# Tuning a minibinder against the chemotaxis protein CheW

The starting design is a 73-residue minibinder that rests its third and fourth helices against the purine-binding chemotaxis protein CheW from Gammaproteobacteria. Every structure and binding outcome here is a computational prediction, and none comes from an assay.

Target sequence: MSAVADFDTPFALLSRLDRLCRERAAGLPTSEQVREDWTGVEFRLHGIDLLAAMSEVAEIIAVPALTRIPGVKPWVLGMGNMRGMLLPVIDLERFIFGERIAGSGYRRMLVVRMGDALCGLLVQEVHGMRHYWVDEKVAELPEGIDGRLEPYLEHAFEREHRRVPVFSVEKLLESEAFMDVAT

Starting binder: SEAVRREAERILEEAKATGDVERAVERLVRLIEENQPDALAVLELIKAQGGPLGDRILHDTFMLLPKRMFGSN

This is the structural model for those sequences.
């Protein structure tokens, strides 16, 4: 017999619900549960829309004037100055894919936290801040993700049948190839 | 700052005279750390005035930045 038909008496229903709450570690869901918010920056890289967590992004700025460094990989663009601090600037698209896909864009960079220091990641475009609920997180990445990008992705957020992967600065920093800047 | 620029020039002159790139890098890193608003100007001076020796100093200075970003060594 379905549980709905079993409780024509309000007391019996309340007693049953109270008992179920006591028997479960998490308790009965209520309207008082707070959905956790997630905030990030949406950007484009190699024609792919991605998110970066706000906790990993210090700032979004235009590419500054750069001092080129000799003897480093081509994806190391050089050193910039951000409010009196040296800032290494990386062509993220060239690092991951070997070349840029578009002939224009590449004017904004994500300044990301790397321990106590900062690094500028030049990207194709920056679209802006985005808000998701944590329960909109999905483990599966969109179909057809390029294998060169996949090592740097954690999960995705899905809303209205649009799935946007999350790019991890932490995974980028763990990459031996990223740390191998000398030629 | 003119004082910082002069110190950068002295670092480069000593390196040209001695060939001691490692010492030049050490002094340059310290100068930059103590005078961060002038850091890019110092690097541009080394690039502009240093020739091949300046290129090596600039390269080796840059190679220290990832280690500092991720802690010691």
């Amino acid at each position: 017999m379905s549980a709905v038909a079993d409780f024509d008496t309000p007391f019996a229903l309340l007693s049953r619900l109270d008992r179920l709450c006591r028997e479960r570690a998490a308790g009965l869901p209520t309207s008082e549960q707070v959905r956790e918010d997630w905030t990030g920056v949406e950007f484009r890289l190699h024609g792919i829309d991605l998110l970066a967590a706000m906790s990993e992004v210090a700032e979004i700025i235009a590419v500054p004037a750069l001092t080129r460094i000799p003897g480093v990989k081509p994806w190391v663009l050089g050193m910039g100055n951000m409010r009196g601090m040296l800032l290494p600037v990386i062509d993220l698209e060239r690092f991951i894919f070997g070349e840029r896909i578009a002939g224009s864009g590449y004017r904004r960079m994500l300044v990301v936290r790397m321990g106590d220091a900062l690094c500028g990641l030049l990207v194709q475009e920056v679209h802006g801040m985005r808000h998701y609920w944590v329960d909109e997180k999905v483990a599966e990445l969109p179909e057809g993700i390029d294998g060169r990008l996949e090592p740097y992705l954690e999960h995705a957020f899905e809303r209205e049948h649009r799935r946007v992967p999350v790019f991890s600065v932490e995974k980028l920093l763990e990459s031996e190839a990223f740390m191998d800047v000398a030629t | 700052s003119e004082a910082v620029r002069r110190e950068a020039e002295r670092i480069l002159e000593e390196a040209k005279a001695t060939g001691d790139v490692e010492r030049a890098v050490e002094r340059l890193v310290r100068l930059i750390e103590e005078n961060q608003p002038d850091a890019l100007a110092v690097l541009e001076l080394i690039k502009a005035q240093g020739g091949p020796l300046g290129d090596r100093i600039l390269h080796d200075t840059f190679m220290l930045l990832p280690k500092r970003m991720f802690g010691s060594n």

On binder helix 3, Ala39, Leu40 and Leu43 cover target strand residues including Met79 and Leu86, while Glu44 hydrogen-bonds to target Thr67. Helix 4 runs past the target's Pro70 loop, sets Phe62 among hydrophobic side chains, and reaches target Met114, Leu173 and Met179 with Phe70.

Each candidate is a single mutation of the baseline, meaning the best design so far.

## Pro37 to Thr

Pro37 to Thr is likely a wash for predicted binding. Either side chain at this helix 3 position only grazes target Asn81 and Gly84. Elsewhere, binder Phe70 picks up target Val181 and binder Ile32 loses target Leu86. The starting design remains the baseline.

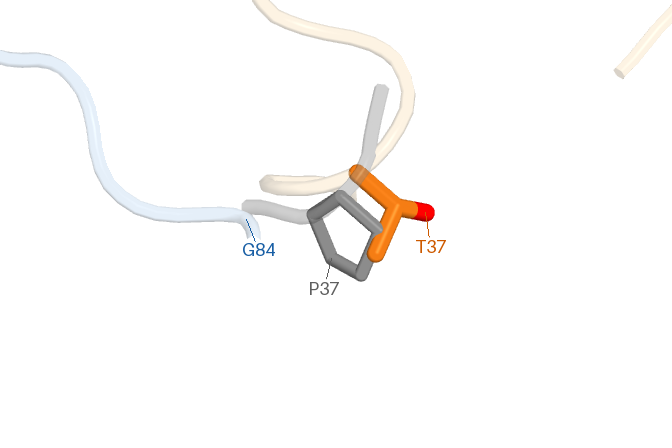
Pro37 to Thr beside target Gly84, with the old side chain in gray, the new one in orange and the target in blue. These views use one predicted model apiece and draw its polar contacts as dashes; the text counts only contacts that most of the models share.

## Leu58 to Phe

Changing Leu58 to Phe brings a decline in predicted binding. The leucine, on helix 4, rests against target Pro70. A bulkier, more rigid ring may fit poorly beside that loop, but the mutant cannot be placed reliably enough to check. Leu58 stays.

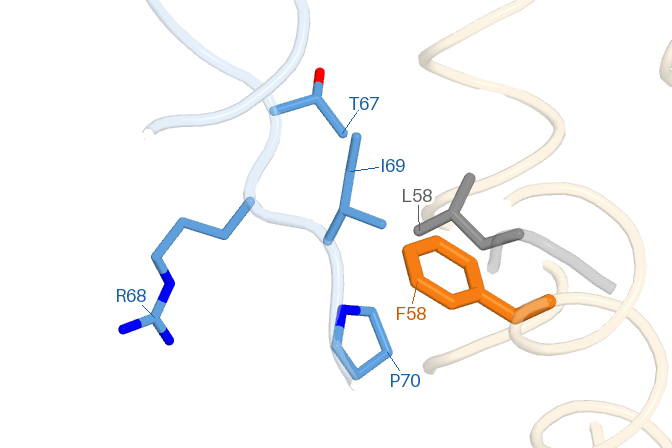
Leu58 to Phe, shown with target Thr67, Arg68, Ile69 and Pro70.

## Leu43 to Ala

Against the baseline, the Leu43 to Ala candidate loses on predicted affinity. From helix 3, the leucine spans target Thr67, Met79 and Leu86. The mutant's binding geometry is uncertain, though a methyl group is probably too short to replace that packing. The leucine is kept.

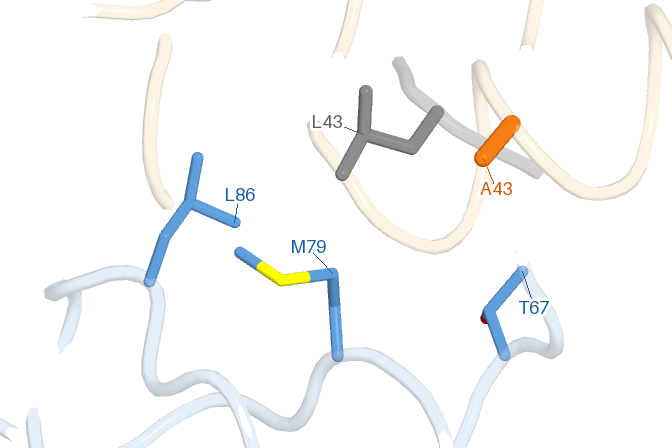
Leu43 to Ala, with target Thr67, Met79 and Leu86.

## Lys47 to Tyr

With Lys47 to Tyr, modeled binding deteriorates. This helix 3 lysine only brushes target Thr67 and Arg68, and the tyrosine version yields no dependable complex, so the contacts do not explain the loss. The mutation is dropped.

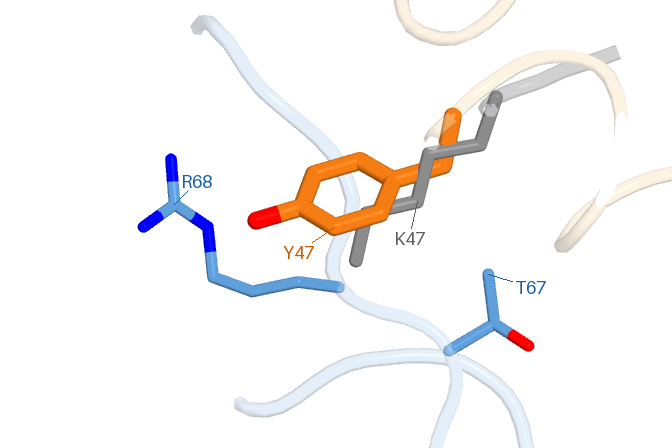
Lys47 to Tyr near target Thr67 and Arg68.

## Phe62 to Ile

Given Phe62 to Ile, binding is expected to diminish. The ring on helix 4 lies against target Ile69, Val72, Val76 and Met79. Isoleucine is also hydrophobic, but its smaller, branched shape may not cover that patch. This is a guess, because the candidate has no trustworthy docked structure. Phe62 is retained.

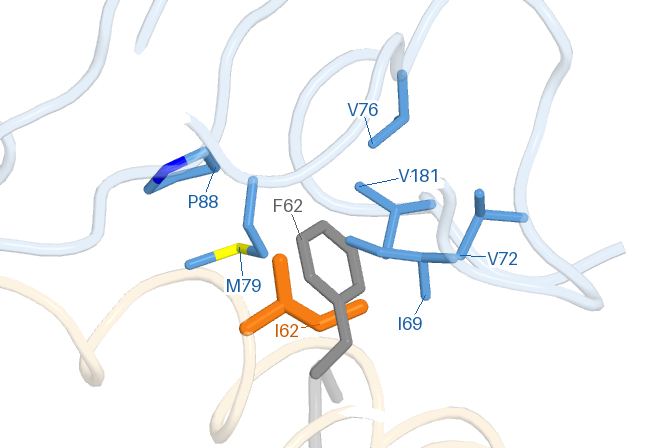
Phe62 to Ile among target Ile69, Val72, Val76, Met79, Pro88 and Val181.

## Ala39 to Gly

The modeled complex suggests that Ala39 to Gly tightens binding greatly. Alanine on helix 3 leans on target Leu86, which glycine hardly reaches. Binder Ile32 and Leu43 also lose that leucine, while binder Phe70 gains target Pro88.

These contacts do not readily explain so large a gain, especially as glycine usually costs helix stability. Removing the methyl may let the binder settle differently against the strand. Gly39 joins the baseline.

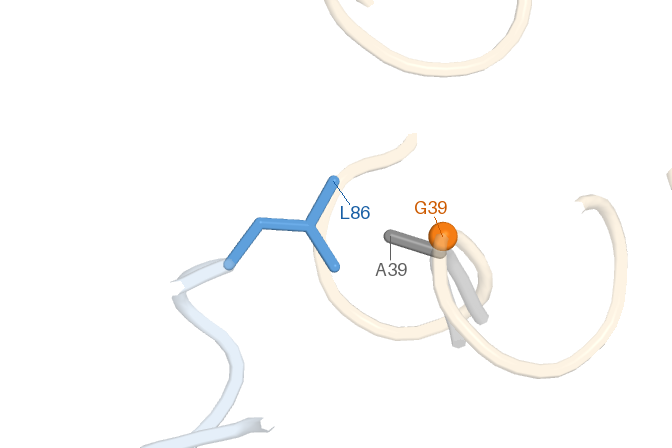
Ala39 to Gly next to target Leu86.

## Leu40 to Gln

Leu40 to Gln is likely a large improvement in predicted binding. In the baseline, this helix 3 leucine lies over target Met79, Gly80, Asn81 and Leu86. Glutamine keeps the packing against Gly80 and Asn81 and adds hydrogen bonds to target Thr67 and the backbone of Ala65 and Met79. Binder Leu43 also regains target Thr67 and Leu86.

An amide can both donate and accept hydrogen bonds, so it probably satisfies polar groups that leucine could only cover. Gln40 is carried forward.

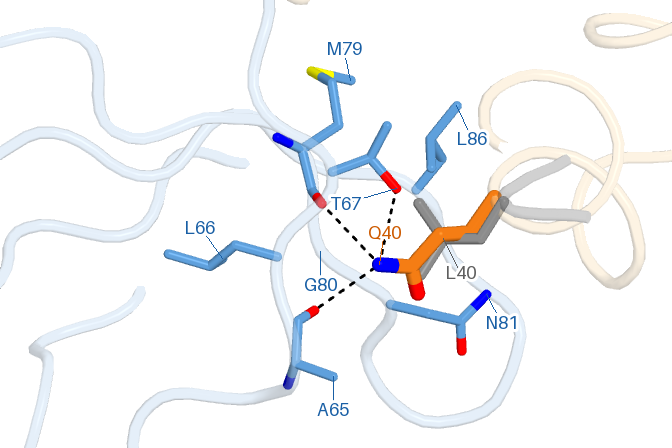
Leu40 to Gln, with target Ala65, Thr67, Met79, Gly80, Asn81 and Leu86.

## Pro66 to Tyr

Changing Pro66 to Tyr brings an improvement in computed binding. The proline on helix 4 has no consistent target contact. Tyrosine reaches target Pro88, Phe178, Met179 and Val181 and hydrogen-bonds to the Phe178 backbone. Elsewhere, binder Gln40 adds a hydrogen bond to the target's Asn81 backbone, and binder Phe62 and Phe70 gain target Val181 and Cys119, respectively.

The ring appears to occupy unused hydrophobic surface, and taking a proline out of a helix may help too. Tyr66 enters the baseline.

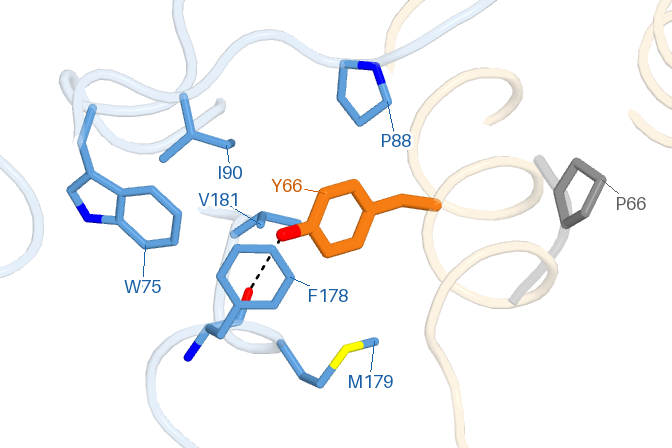
Pro66 to Tyr, with the old binder overlaid on the new pose, beside target Trp75, Pro88, Ile90, Phe178, Met179 and Val181.

## Phe62 to Arg

Against the baseline, the Phe62 to Arg candidate loses heavily on predicted affinity. Phenylalanine contacts target Ile69, Val72, Val76, Met79 and Val181, whereas arginine meets only Thr67. The binder shifts, with its Gly39 and Gln40 forming backbone hydrogen bonds to target Gly84 and its Gln36 and Gln40 losing their bonds to target Leu86 and Ala65, respectively.

Burying a charge among hydrocarbons is costly, which plausibly drives the rearrangement. Phe62 stays.

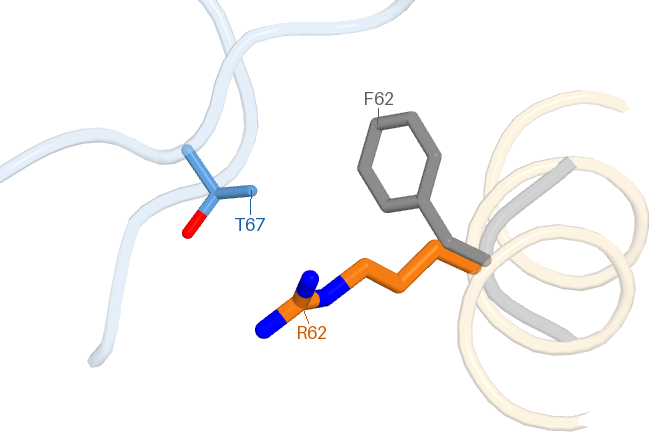
Phe62 to Arg near target Thr67, with the old binder superimposed on the new pose.

## Gln36 to Pro

With Gln36 to Pro, modeled binding holds steady. The glutamine on helix 3 hydrogen-bonds to the backbone of target Leu86, while proline only skims target Asn81 and Gly84. Binder Pro37 also loses its packing against that glycine. These contacts seem to add little on balance, and the baseline is unchanged.

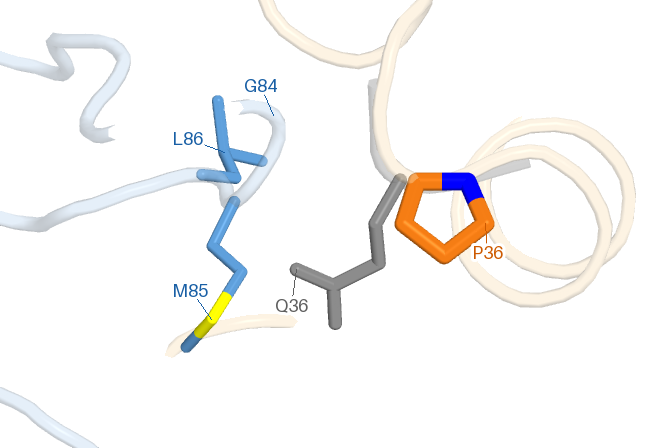
Gln36 to Pro alongside target Gly84, Met85 and Leu86.

## Tyr66 to Phe

Given Tyr66 to Phe, expected binding is about the same. Phenylalanine retains target Pro88, Phe178, Met179 and Val181 but cannot make the backbone hydrogen bond. Since only the hydroxyl is removed, the comparison suggests that the earlier gain here owes little to that bond. Tyr66 remains in the baseline.

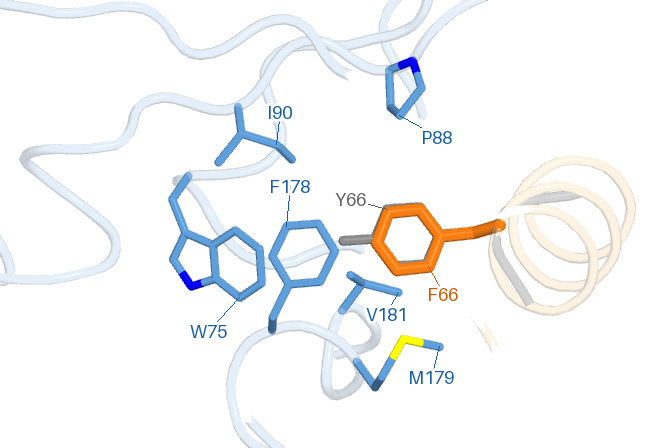
Tyr66 to Phe among target Trp75, Pro88, Ile90, Phe178, Met179 and Val181.

## Pro37 to Asn

The modeled complex suggests that Pro37 to Asn makes no real difference to binding. Proline now rests on target Gly84, and asparagine makes only glancing contact with target Asn81 and Gly84. Together with the threonine result, this points to a tolerant edge position. Pro37 is kept.

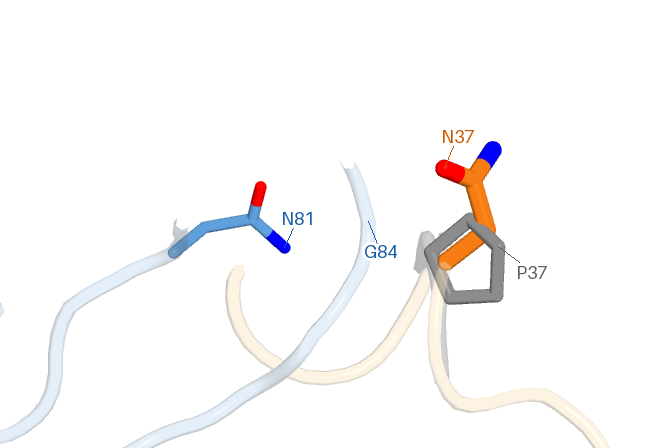
Pro37 to Asn beside target Asn81 and Gly84.

## Phe70 to Met

Phe70 to Met is likely neutral for predicted binding. The helix 4 ring contacts target Pro88, Met114, Ala117, Cys119, Leu173, Phe178 and Met179, and methionine keeps all but Ala117. Binder Met69 gains target Met79 and Leu86, while binder Tyr66 loses its packing against target Phe178. A flexible hydrophobic chain seems an adequate substitute, but the baseline keeps Phe70.

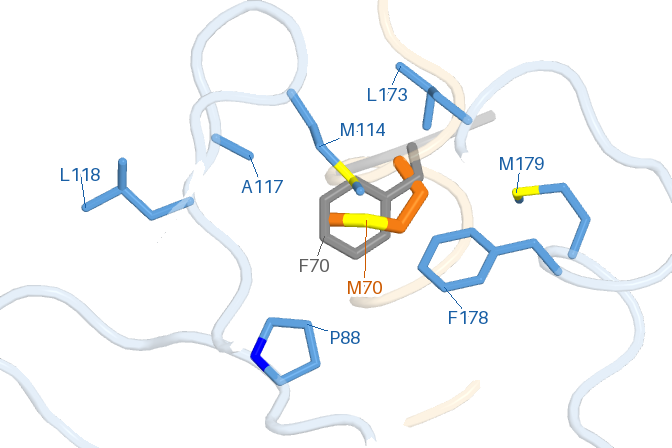
Phe70 to Met, with target Pro88, Met114, Ala117, Leu173, Phe178 and Met179.

## Phe62 to Ile on the updated baseline

Changing Phe62 to Ile, now alongside Gly39, Gln40 and Tyr66, brings a decline in predicted binding. This time there is a structure to inspect. Isoleucine holds target Ile69 and Met79 but gives up Val72, Val76 and Val181. Binder Leu43, Asp55 and Leu58 lose target Thr67, Pro70 and Ile69, respectively, although binder His59 gains packing against Pro70.

Taken with the arginine result, this suggests that the site needs both hydrophobicity and the reach of a broad ring. The mutation is discarded.

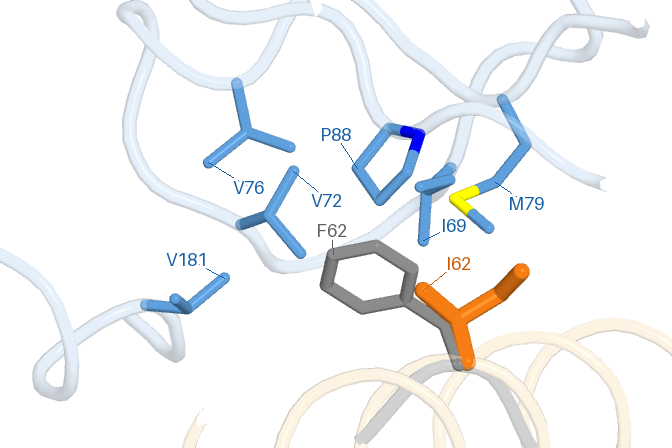
Phe62 to Ile, shown against target Ile69, Val72, Val76, Met79, Pro88 and Val181.

## Asp55 to Ala

Against the baseline, the Asp55 to Ala candidate roughly ties on computed affinity. The aspartate on helix 4 sits against target Pro70, which alanine scarcely reaches. The carboxylate has no modeled polar partner on the target, which may be why it is dispensable. Asp55 stays.

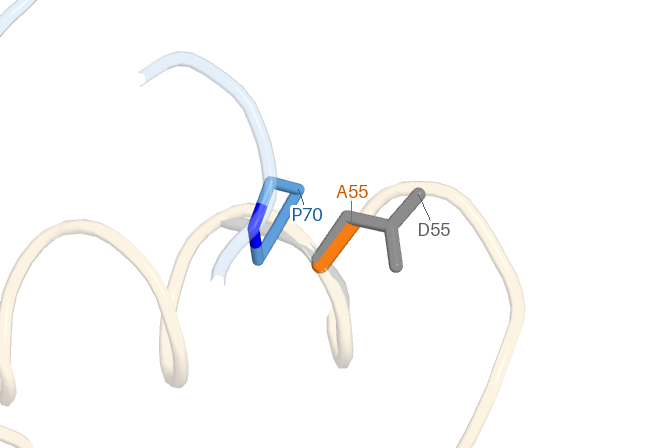
Asp55 to Ala next to target Pro70.

## Lys67 to His

With Lys67 to His, predicted binding stays about level. The lysine on helix 4 just grazes target Met179, and histidine settles against it more fully. The added contact brings no evident benefit, so Lys67 is retained.

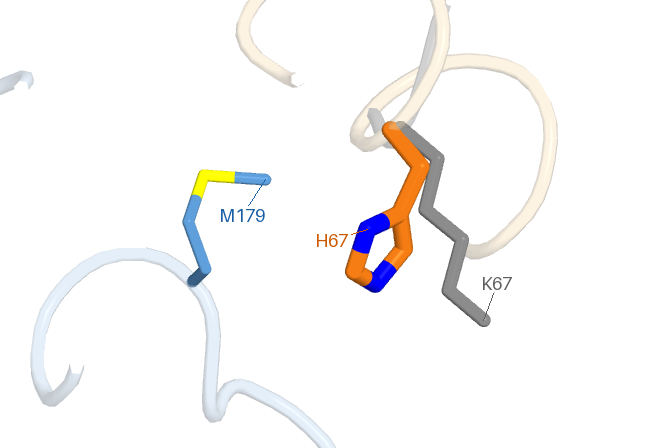
Lys67 to His beside target Met179.

## Gly71 to Val

Given Gly71 to Val, binding is expected to be essentially unaltered. The glycine, in the loop after helix 4, lightly touches target Met179, while valine finds no lasting contact. Binder Gln40 loses its hydrogen bond to the target's Asn81 backbone without apparent cost. The baseline stands.

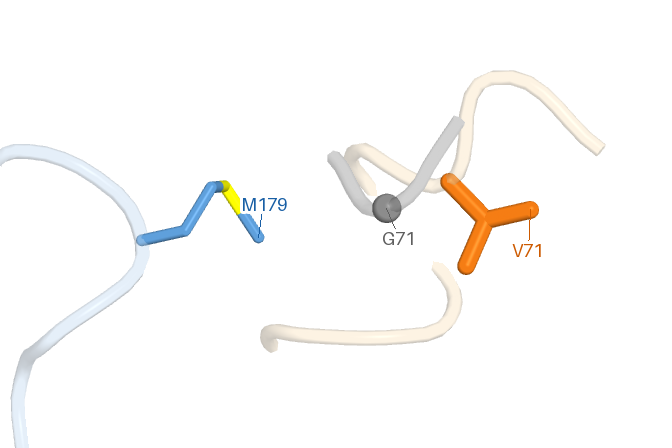
Gly71 to Val near target Met179.

## Phe70 to Leu

The modeled complex suggests that Phe70 to Leu leaves binding much as it is. Of the ring's target partners, leucine keeps only Met114 and Met179, and binder Tyr66 loses its packing against target Phe178. The contacts do not explain why this costs so little, but the result agrees with methionine in suggesting that a ring is optional here. Phe70 stays.

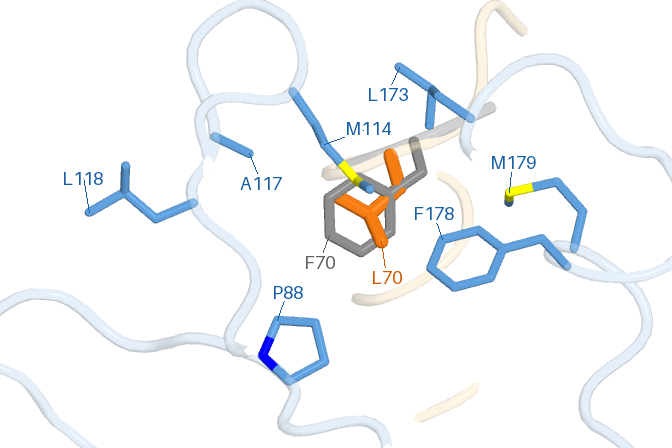
Phe70 to Leu, with target Pro88, Met114, Ala117, Leu173, Phe178 and Met179.

## The resulting design

The best design combines Ala39 to Gly, Leu40 to Gln and Pro66 to Tyr, and it is predicted to bind far better than the start, with a confidently modeled interface.

Final binder: SEAVRREAERILEEAKATGDVERAVERLVRLIEENQPDGQAVLELIKAQGGPLGDRILHDTFMLLYKRMFGSN

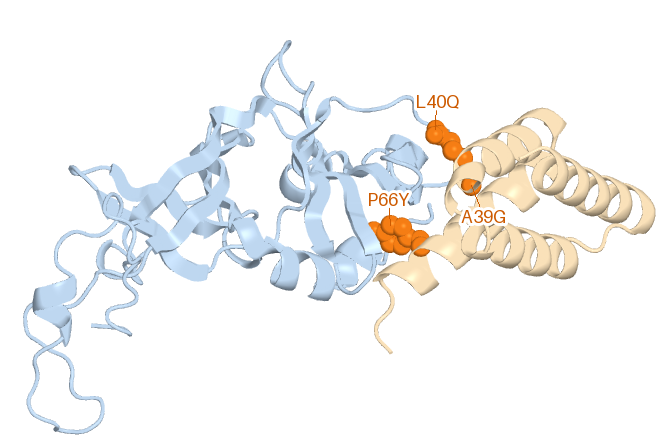
The final complex, with the target in pale blue, the binder in pale orange and the side chains that differ from the start as orange spheres.

## What CheW wants from a binder

On binder helix 4, the predictions favor phenylalanine at position 62, covering the target patch around Ile69, Val76 and Met79, and an aromatic ring at 66, against target Pro88 and Met179. Tyrosine and phenylalanine serve about equally at 66, and position 70 accepts phenylalanine, methionine or leucine.

On helix 3, they favor glycine at 39 opposite target Leu86, glutamine at 40 to hydrogen-bond with target Thr67 and the nearby backbone, and leucine at 43 for hydrophobic packing. Binder positions 36, 37, 55, 67 and 71 tolerate the replacements tried but gain nothing from them.

The predictions argue most strongly against arginine at binder position 62. They also disfavor isoleucine there, trimming Leu43 to alanine, and introducing tyrosine at 47 or phenylalanine at 58 beside the target loop that runs from Thr67 to Pro70.